# Side-chain choices in a minibinder for a bacterial mRNA interferase

The target is a bacterial mRNA interferase, a type of toxin that cleaves cellular RNA.

Target sequence: MELEQYSIVLVNLDPTIGSEIKKTRPCVIVSPNEINKFLRTIVVAPMTTNLKNYPTRIKVKHNGKKGMIAIDQIRTIDKSRILKTFDQLSKSEIQKCKEIIKETFVD

Starting design, a helical minibinder of 75 residues: MSLEEFIAILARLIKEIEGKLARMKDKEKKREASKMYDYLLFNTYMAMEKAERDPNALGEFERIIRKLQALKAQI

Computed backbone of the complex, before any changes:
Amino acid sequence: MELEQYSIVLVNLDPTIGSEIKKTRPCVIVSPNEINKFLRTIVVAPMTTNLKNYPTRIKVKHNGKKGMIAIDQIRTIDKSRILKTFDQLSKSEIQKCKEIIKETFVD
Amino acid sequence: MSLEEFIAILARLIKEIEGKLARMKDKEKKREASKMYDYLLFNTYMAMEKAERDPNALGEFERIIRKLQALKAQI
């Protein structure tokens, strides 16, 4: 299975603690392709239908469904947690992810 | 759209896929059924978040997922 940056993947996120986004749900791969090919783990940001306005969340629309990408809840996962690969984010969504990741984690 | 309306739409679309798989005779129709499966699976898991505190709706979504998995095995 080829795991490309900014692809939407179905991930089993459990177990989780507290306010962490839980259960099996779509996530976005945010780690770069070079790392994705090399490591057994990748970094994903979960998608949620909770549209509460956080500065670390990105609006997304996929298959006609509106949601948010939760950059504030990025998580390193083992590739075995990935159940299925869907389509990649749009170019505009990818650009917004890059901006928010930079704002959230990089000065 | 209400959660009940969305569940009904999912059930109807699953029945459509079942019909296509039962009569599938060429590669293009099989590819189309696979795309519809991906669409339904993504939307089902996205919608399950809203059913988090509704055990009846969660049960319906889990039944839908099991149906989708069984249908995927035929693709």

The site spans several strands and loops of the target. Ile8, Leu10, Pro26, Met47 and Phe86 offer nonpolar surface on the strands, alongside the basic Arg25, Lys65 and Lys84, while the loops supply Ile21, Lys22, Thr49 and Asn63. The starting binder meets the target with its second helix, through Tyr37, Asp38, Tyr39, Leu41, Phe42, Tyr45, Met46 and Glu49.

All structures and binding effects here are computed predictions, not experimental measurements.

## 1. Tyr45 to Ser and Glu49 to Tyr

Changing the binder's Tyr45 to Ser and Glu49 to Tyr is predicted to be strongly deleterious. In the starting design, Tyr45 rests against target Leu10 and Thr24, while Glu49 forms a salt bridge with target Arg25 and hydrogen bonds with Thr48 and Thr49. The variant cannot be placed reliably on the target. Lost aromatic packing and disrupted polar bonds are both plausible causes, but this pair cannot separate them.

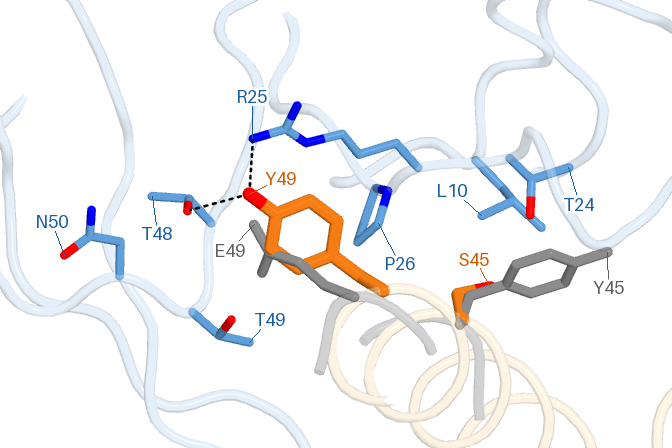
Binder Tyr45 to Ser and Glu49 to Tyr, with old side chains in gray, new ones in orange, and target residues including Leu10, Arg25 and Thr49 in blue. Dashes in these pictures mark polar contacts in a single prediction; the description keeps to bonds found in a majority of the models.

## 2. Met46 to Gln

With Met46 changed to Gln, the binder is predicted to bind far worse. The methionine lies against target Pro26, Met47, Thr49 and Lys65, whereas the variant has no dependable binding geometry. Glutamine has similar reach, so the likely problem is partly burying a polar amide.

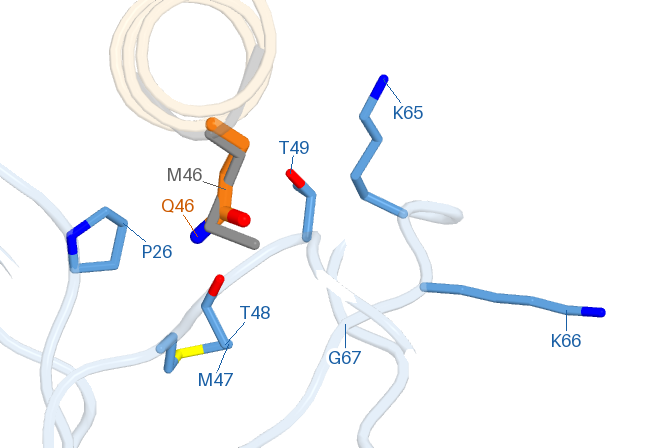
Met46 to Gln, overlaid on the earlier design's pose, near target Pro26, Met47 and Thr49.

## 3. Glu49 to Gln

The binder substitution Glu49 to Gln is predicted to be neutral, and the starting design remains the best design so far. Glutamine loses the salt bridge to target Arg25 but still touches that residue, and it hydrogen-bonds to the backbone of target Met47 and Thr49. The charge seems dispensable when hydrogen bonding continues.

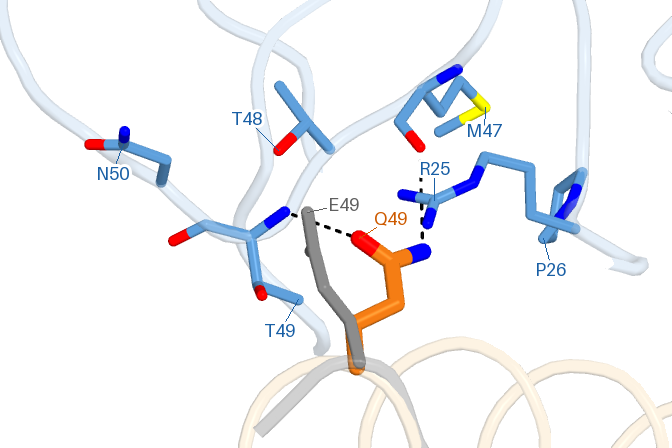
Glu49 to Gln beside target Arg25, Met47, Thr48 and Thr49.

## 4. Tyr39 to Leu

Changing binder Tyr39 to Leu leaves predicted binding about the same, so tyrosine stays. Both side chains lean on target Asn63, which suggests that this contact does not require an aromatic ring.

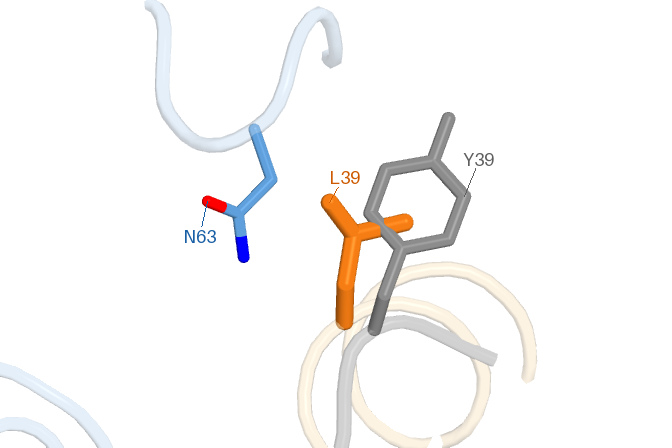
Tyr39 to Leu next to target Asn63.

## 5. Phe42 to Arg

A binder carrying Phe42 to Arg is predicted to bind much worse. The phenyl ring nestles among target Ile8, Pro26, Met47, His62, Asn63 and Phe86. With arginine, no convincing complex emerges, probably because this largely nonpolar pocket cannot repay the cost of stripping water from a charge.

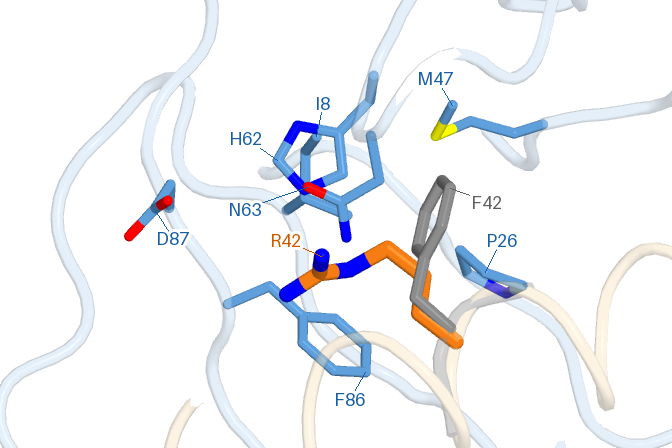
Phe42 to Arg, superimposed on the earlier design's pose, among target Ile8, Pro26, Met47 and Phe86.

## 6. Tyr45 to Asn

Binder Tyr45 to Asn is predicted to be highly deleterious. The variant's placement is uncertain, but a short polar amide is unlikely to cover target Leu10 and Thr24 as the ring does. The same reasoning may apply to the serine in variant 1.

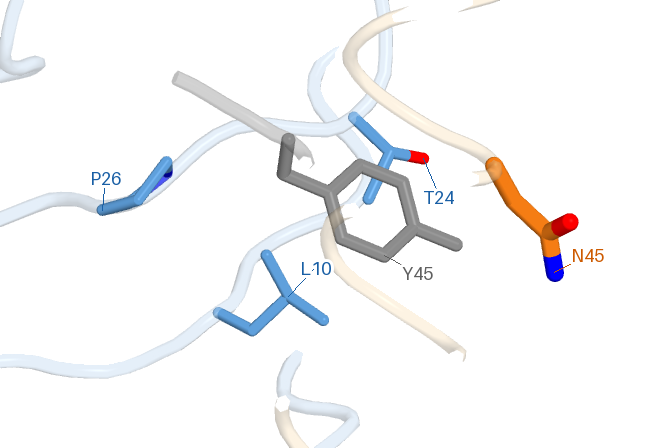
Tyr45 to Asn, set onto the earlier design's pose, with target Leu10, Thr24 and Pro26.

## 7. Phe42 to Gln

Changing the binder's Phe42 to Gln is predicted to make binding far worse. Again the binder has no well-defined position. Because glutamine is uncharged, charge alone cannot account for both results at this position; the shared loss is probably the ring's fit against target Ile8, Pro26, Met47 and Phe86.

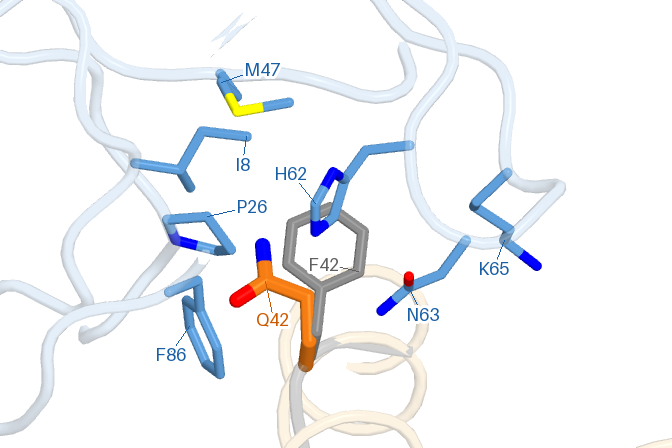
Phe42 to Gln, overlaid on the earlier design's pose, among target Ile8, Met47, His62 and Phe86.

## 8. Met46 to Val

The binder with Met46 changed to Val is predicted to bind worse. Its new contacts cannot be assigned with confidence. Valine is nonpolar but short and branched near the backbone, so it may not reach target Pro26, Met47 and Thr49 as methionine does.

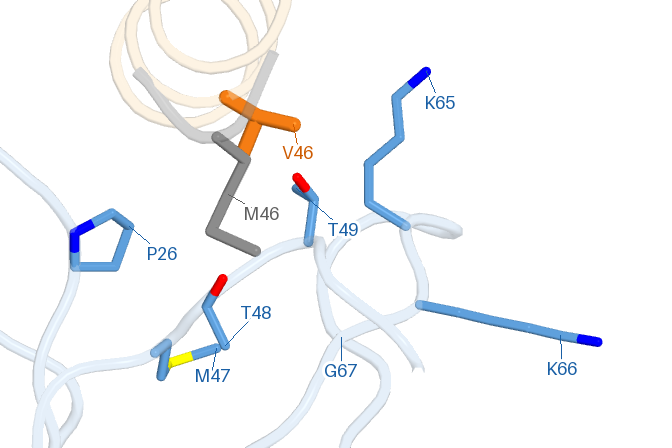
Met46 to Val near target Pro26, Met47, Thr49 and Lys65.

## 9. Met46 to Arg

Binder Met46 to Arg is predicted to be deleterious, leaving the starting design in place. No reliable bound arrangement is found. Arginine is long and flexible, but it would presumably bring a positive charge close to the target's nonpolar Pro26 and Met47 and its like-charged Lys65.

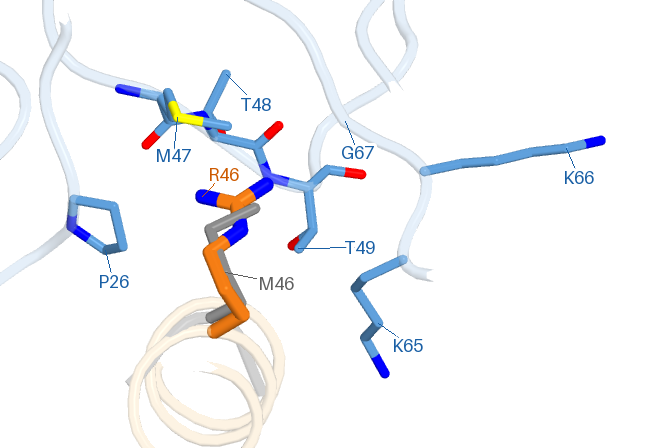
Met46 to Arg, superimposed on the earlier design's pose, near target Pro26, Met47 and Lys65.

## 10. Tyr39 to Lys and Tyr45 to Phe

Together, binder Tyr39 to Lys and Tyr45 to Phe are predicted to be beneficial, and this variant becomes the best design so far. Lys39 keeps the contact with target Asn63 and adds a backbone hydrogen bond to it. Phe45 still covers target Leu10 and Thr24 and now meets Ile21, a nonpolar neighbor that may suit a ring without a hydroxyl.

Around target Lys65, binder Asn43 gains a contact and Glu60 a salt bridge, although binder Arg63 brings a like charge close. This variant alone cannot assign credit to either substitution.

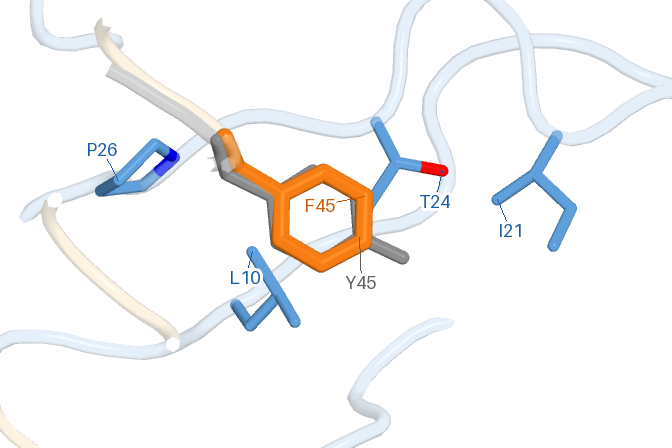
Tyr45 to Phe with target Leu10, Ile21, Thr24 and Pro26.

## 11. Lys39 to Tyr

Returning binder Lys39 to Tyr is predicted to improve binding, and the substitution is kept. Both residues make the same kinds of contact with target Asn63, so local contacts do not explain the gain. Elsewhere, the binder's Leu10 and Ala11 reach target Ile21, its Leu41 meets target Leu10, and its Arg63 is no longer close to target Lys65.

This design differs from the start only by Tyr45 to Phe, which isolates that substitution as beneficial in the predictions.

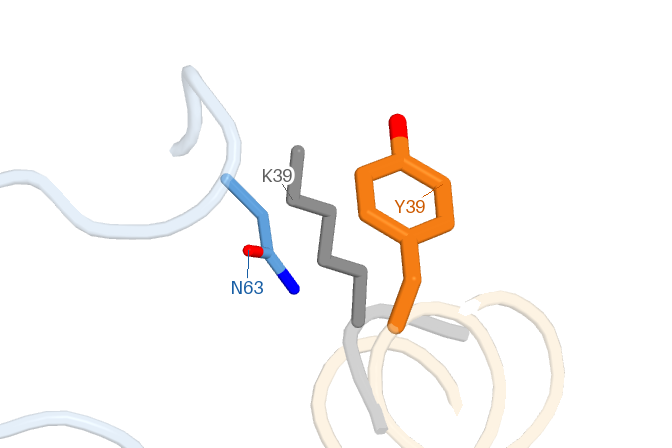
Lys39 to Tyr next to target Asn63.

## 12. Phe42 to Gly

For binder Phe42 to Gly, the prediction is much worse binding. The complex cannot be modelled with confidence. Glycine would leave the pocket around target Ile8, Met47 and Phe86 empty, and its flexibility may also loosen the binding helix.

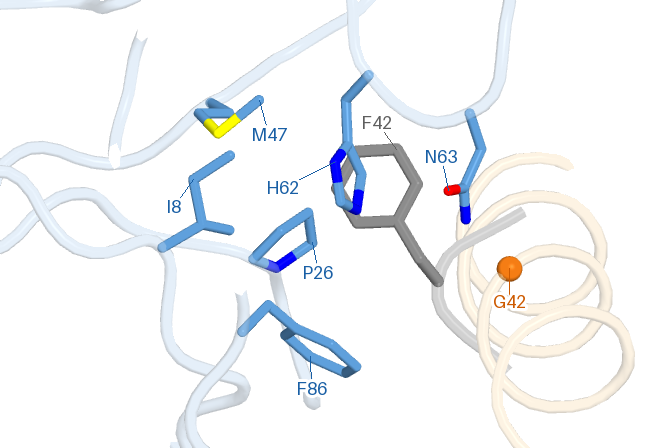
Phe42 to Gly among target Ile8, Pro26, Met47 and Phe86.

## 13. Leu10 to Arg and Met46 to Thr

Combining Leu10 to Arg and Met46 to Thr in the binder is predicted to be strongly deleterious. Arg10, on the first helix, makes no lasting target contact, and binder Ile7 and Ala11 also let go of target Ile21. Binder Thr46 keeps target Thr49 but loses Pro26 and Met47, and binder Leu41 parts from target Leu10.

Salt bridges gained from binder Glu49 to target Arg25 and from binder Glu52 to target Lys23 apparently do not compensate. Both substitutions remove nonpolar packing, so either could be responsible.

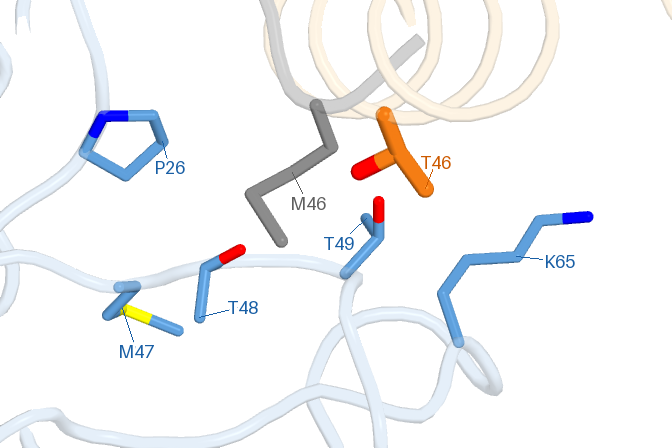
Met46 to Thr near target Pro26, Met47 and Thr49.

## 14. Glu52 to Gln

With Glu52 changed to Gln, the binder is predicted to bind better and becomes the best design so far. This second-helix residue trades a salt bridge with target Arg25 for a hydrogen bond to the backbone of target Lys22, and binder Met48 settles against that lysine. Unlike a carboxylate, an amide can donate a hydrogen bond, and securing this target loop may be worth more than the charge pair.

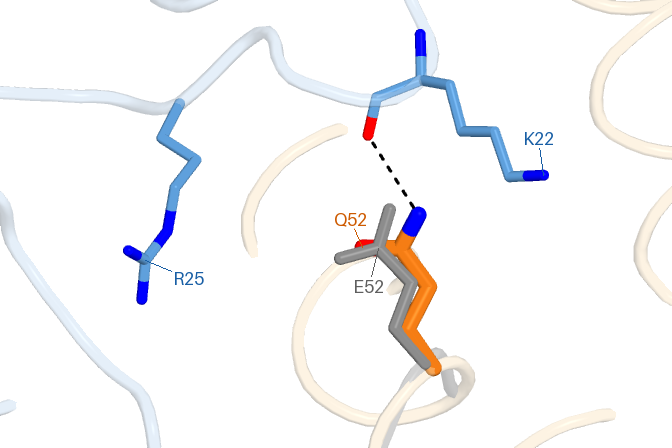
Glu52 to Gln with target Lys22 and Arg25.

## 15. Glu49 to Ser

Binder Glu49 to Ser is predicted to be very deleterious. Glutamate pairs with target Arg25 and hydrogen-bonds to Thr48 and Thr49, whereas serine only grazes Arg25. Binder Asn43 also loses its hydrogen bond to target Asn63. Since glutamine is tolerated in variant 3, the position seems to need a polar group with enough reach.

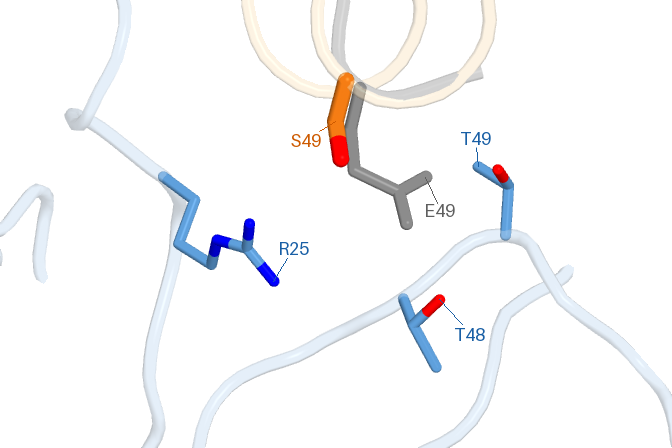
Glu49 to Ser beside target Arg25, Thr48 and Thr49.

## 16. Met46 to Ile

Changing binder Met46 to Ile gives far worse predicted binding. Isoleucine touches target Pro26 and Lys65 but gives up Met47 and Thr49, and the hydrogen bonds from binder Tyr39 and Asn43 to target Asn63 disappear. As with valine, being nonpolar is not enough; methionine's slender, unbranched shape probably matters too.

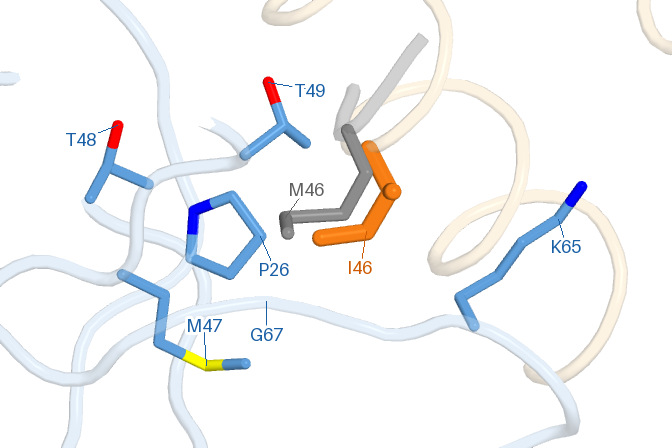
Met46 to Ile near target Pro26, Met47, Thr49 and Lys65.

## 17. Ile64 to Glu

Ile64 to Glu, on the binder's third helix, is predicted to be beneficial and is kept. Isoleucine has no persistent target contact, and glutamate only brushes target Lys65. Binder Met46 gains a contact with target Thr48, while binder Glu60 loses its salt bridge to Lys65. Extra negative charge near that lysine may help, but the contacts do not clearly explain the gain.

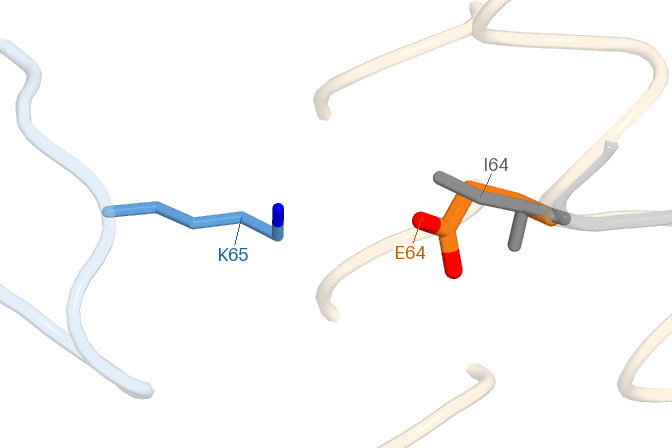
Ile64 to Glu near target Lys65.

## What this target wants from a binder

Variant 17 is the best design overall. It carries Tyr45 to Phe, Glu52 to Gln and Ile64 to Glu, and is predicted to bind far better than the start, with a confidently modelled interface.

Final sequence: MSLEEFIAILARLIKEIEGKLARMKDKEKKREASKMYDYLLFNTFMAMEKAQRDPNALGEFEREIRKLQALKAQI

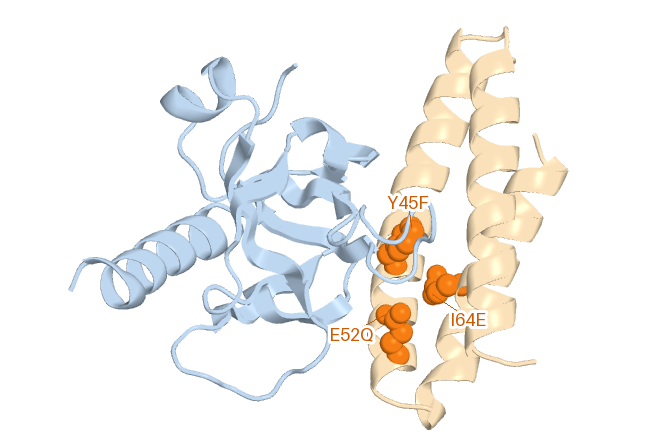
The final complex, with the target in pale blue, the binder in pale orange, and side chains that differ from the start as orange spheres.

The predictions favor a nonpolar core on the binder's second helix. Phe42 fills the pocket formed by target Ile8, Pro26, Met47, His62 and Phe86. Phe45, preferred over tyrosine, covers target Leu10, Ile21, Thr24 and Pro26. Met46 lies along target Pro26 and Met47 through Thr49, and outperforms every replacement tried.

Around this core, they favor polar side chains long enough to reach the target's backbone: Glu or Gln at binder position 49 for target Thr49, and Gln at 52 for target Lys22. Binder position 39 accepts Tyr or Leu, with Tyr preferred over Lys, and position 64 favors Glu over Ile. The final model also has the binder's first helix against target Ile21 and binder Asp38 paired with target Lys84, though no variant tests either contact alone.

The predictions argue against replacing the binder's ring at 42 with a polar residue or glycine, placing a small polar residue at 45, using polar, charged or beta-branched residues at 46, and shortening residue 49 to serine.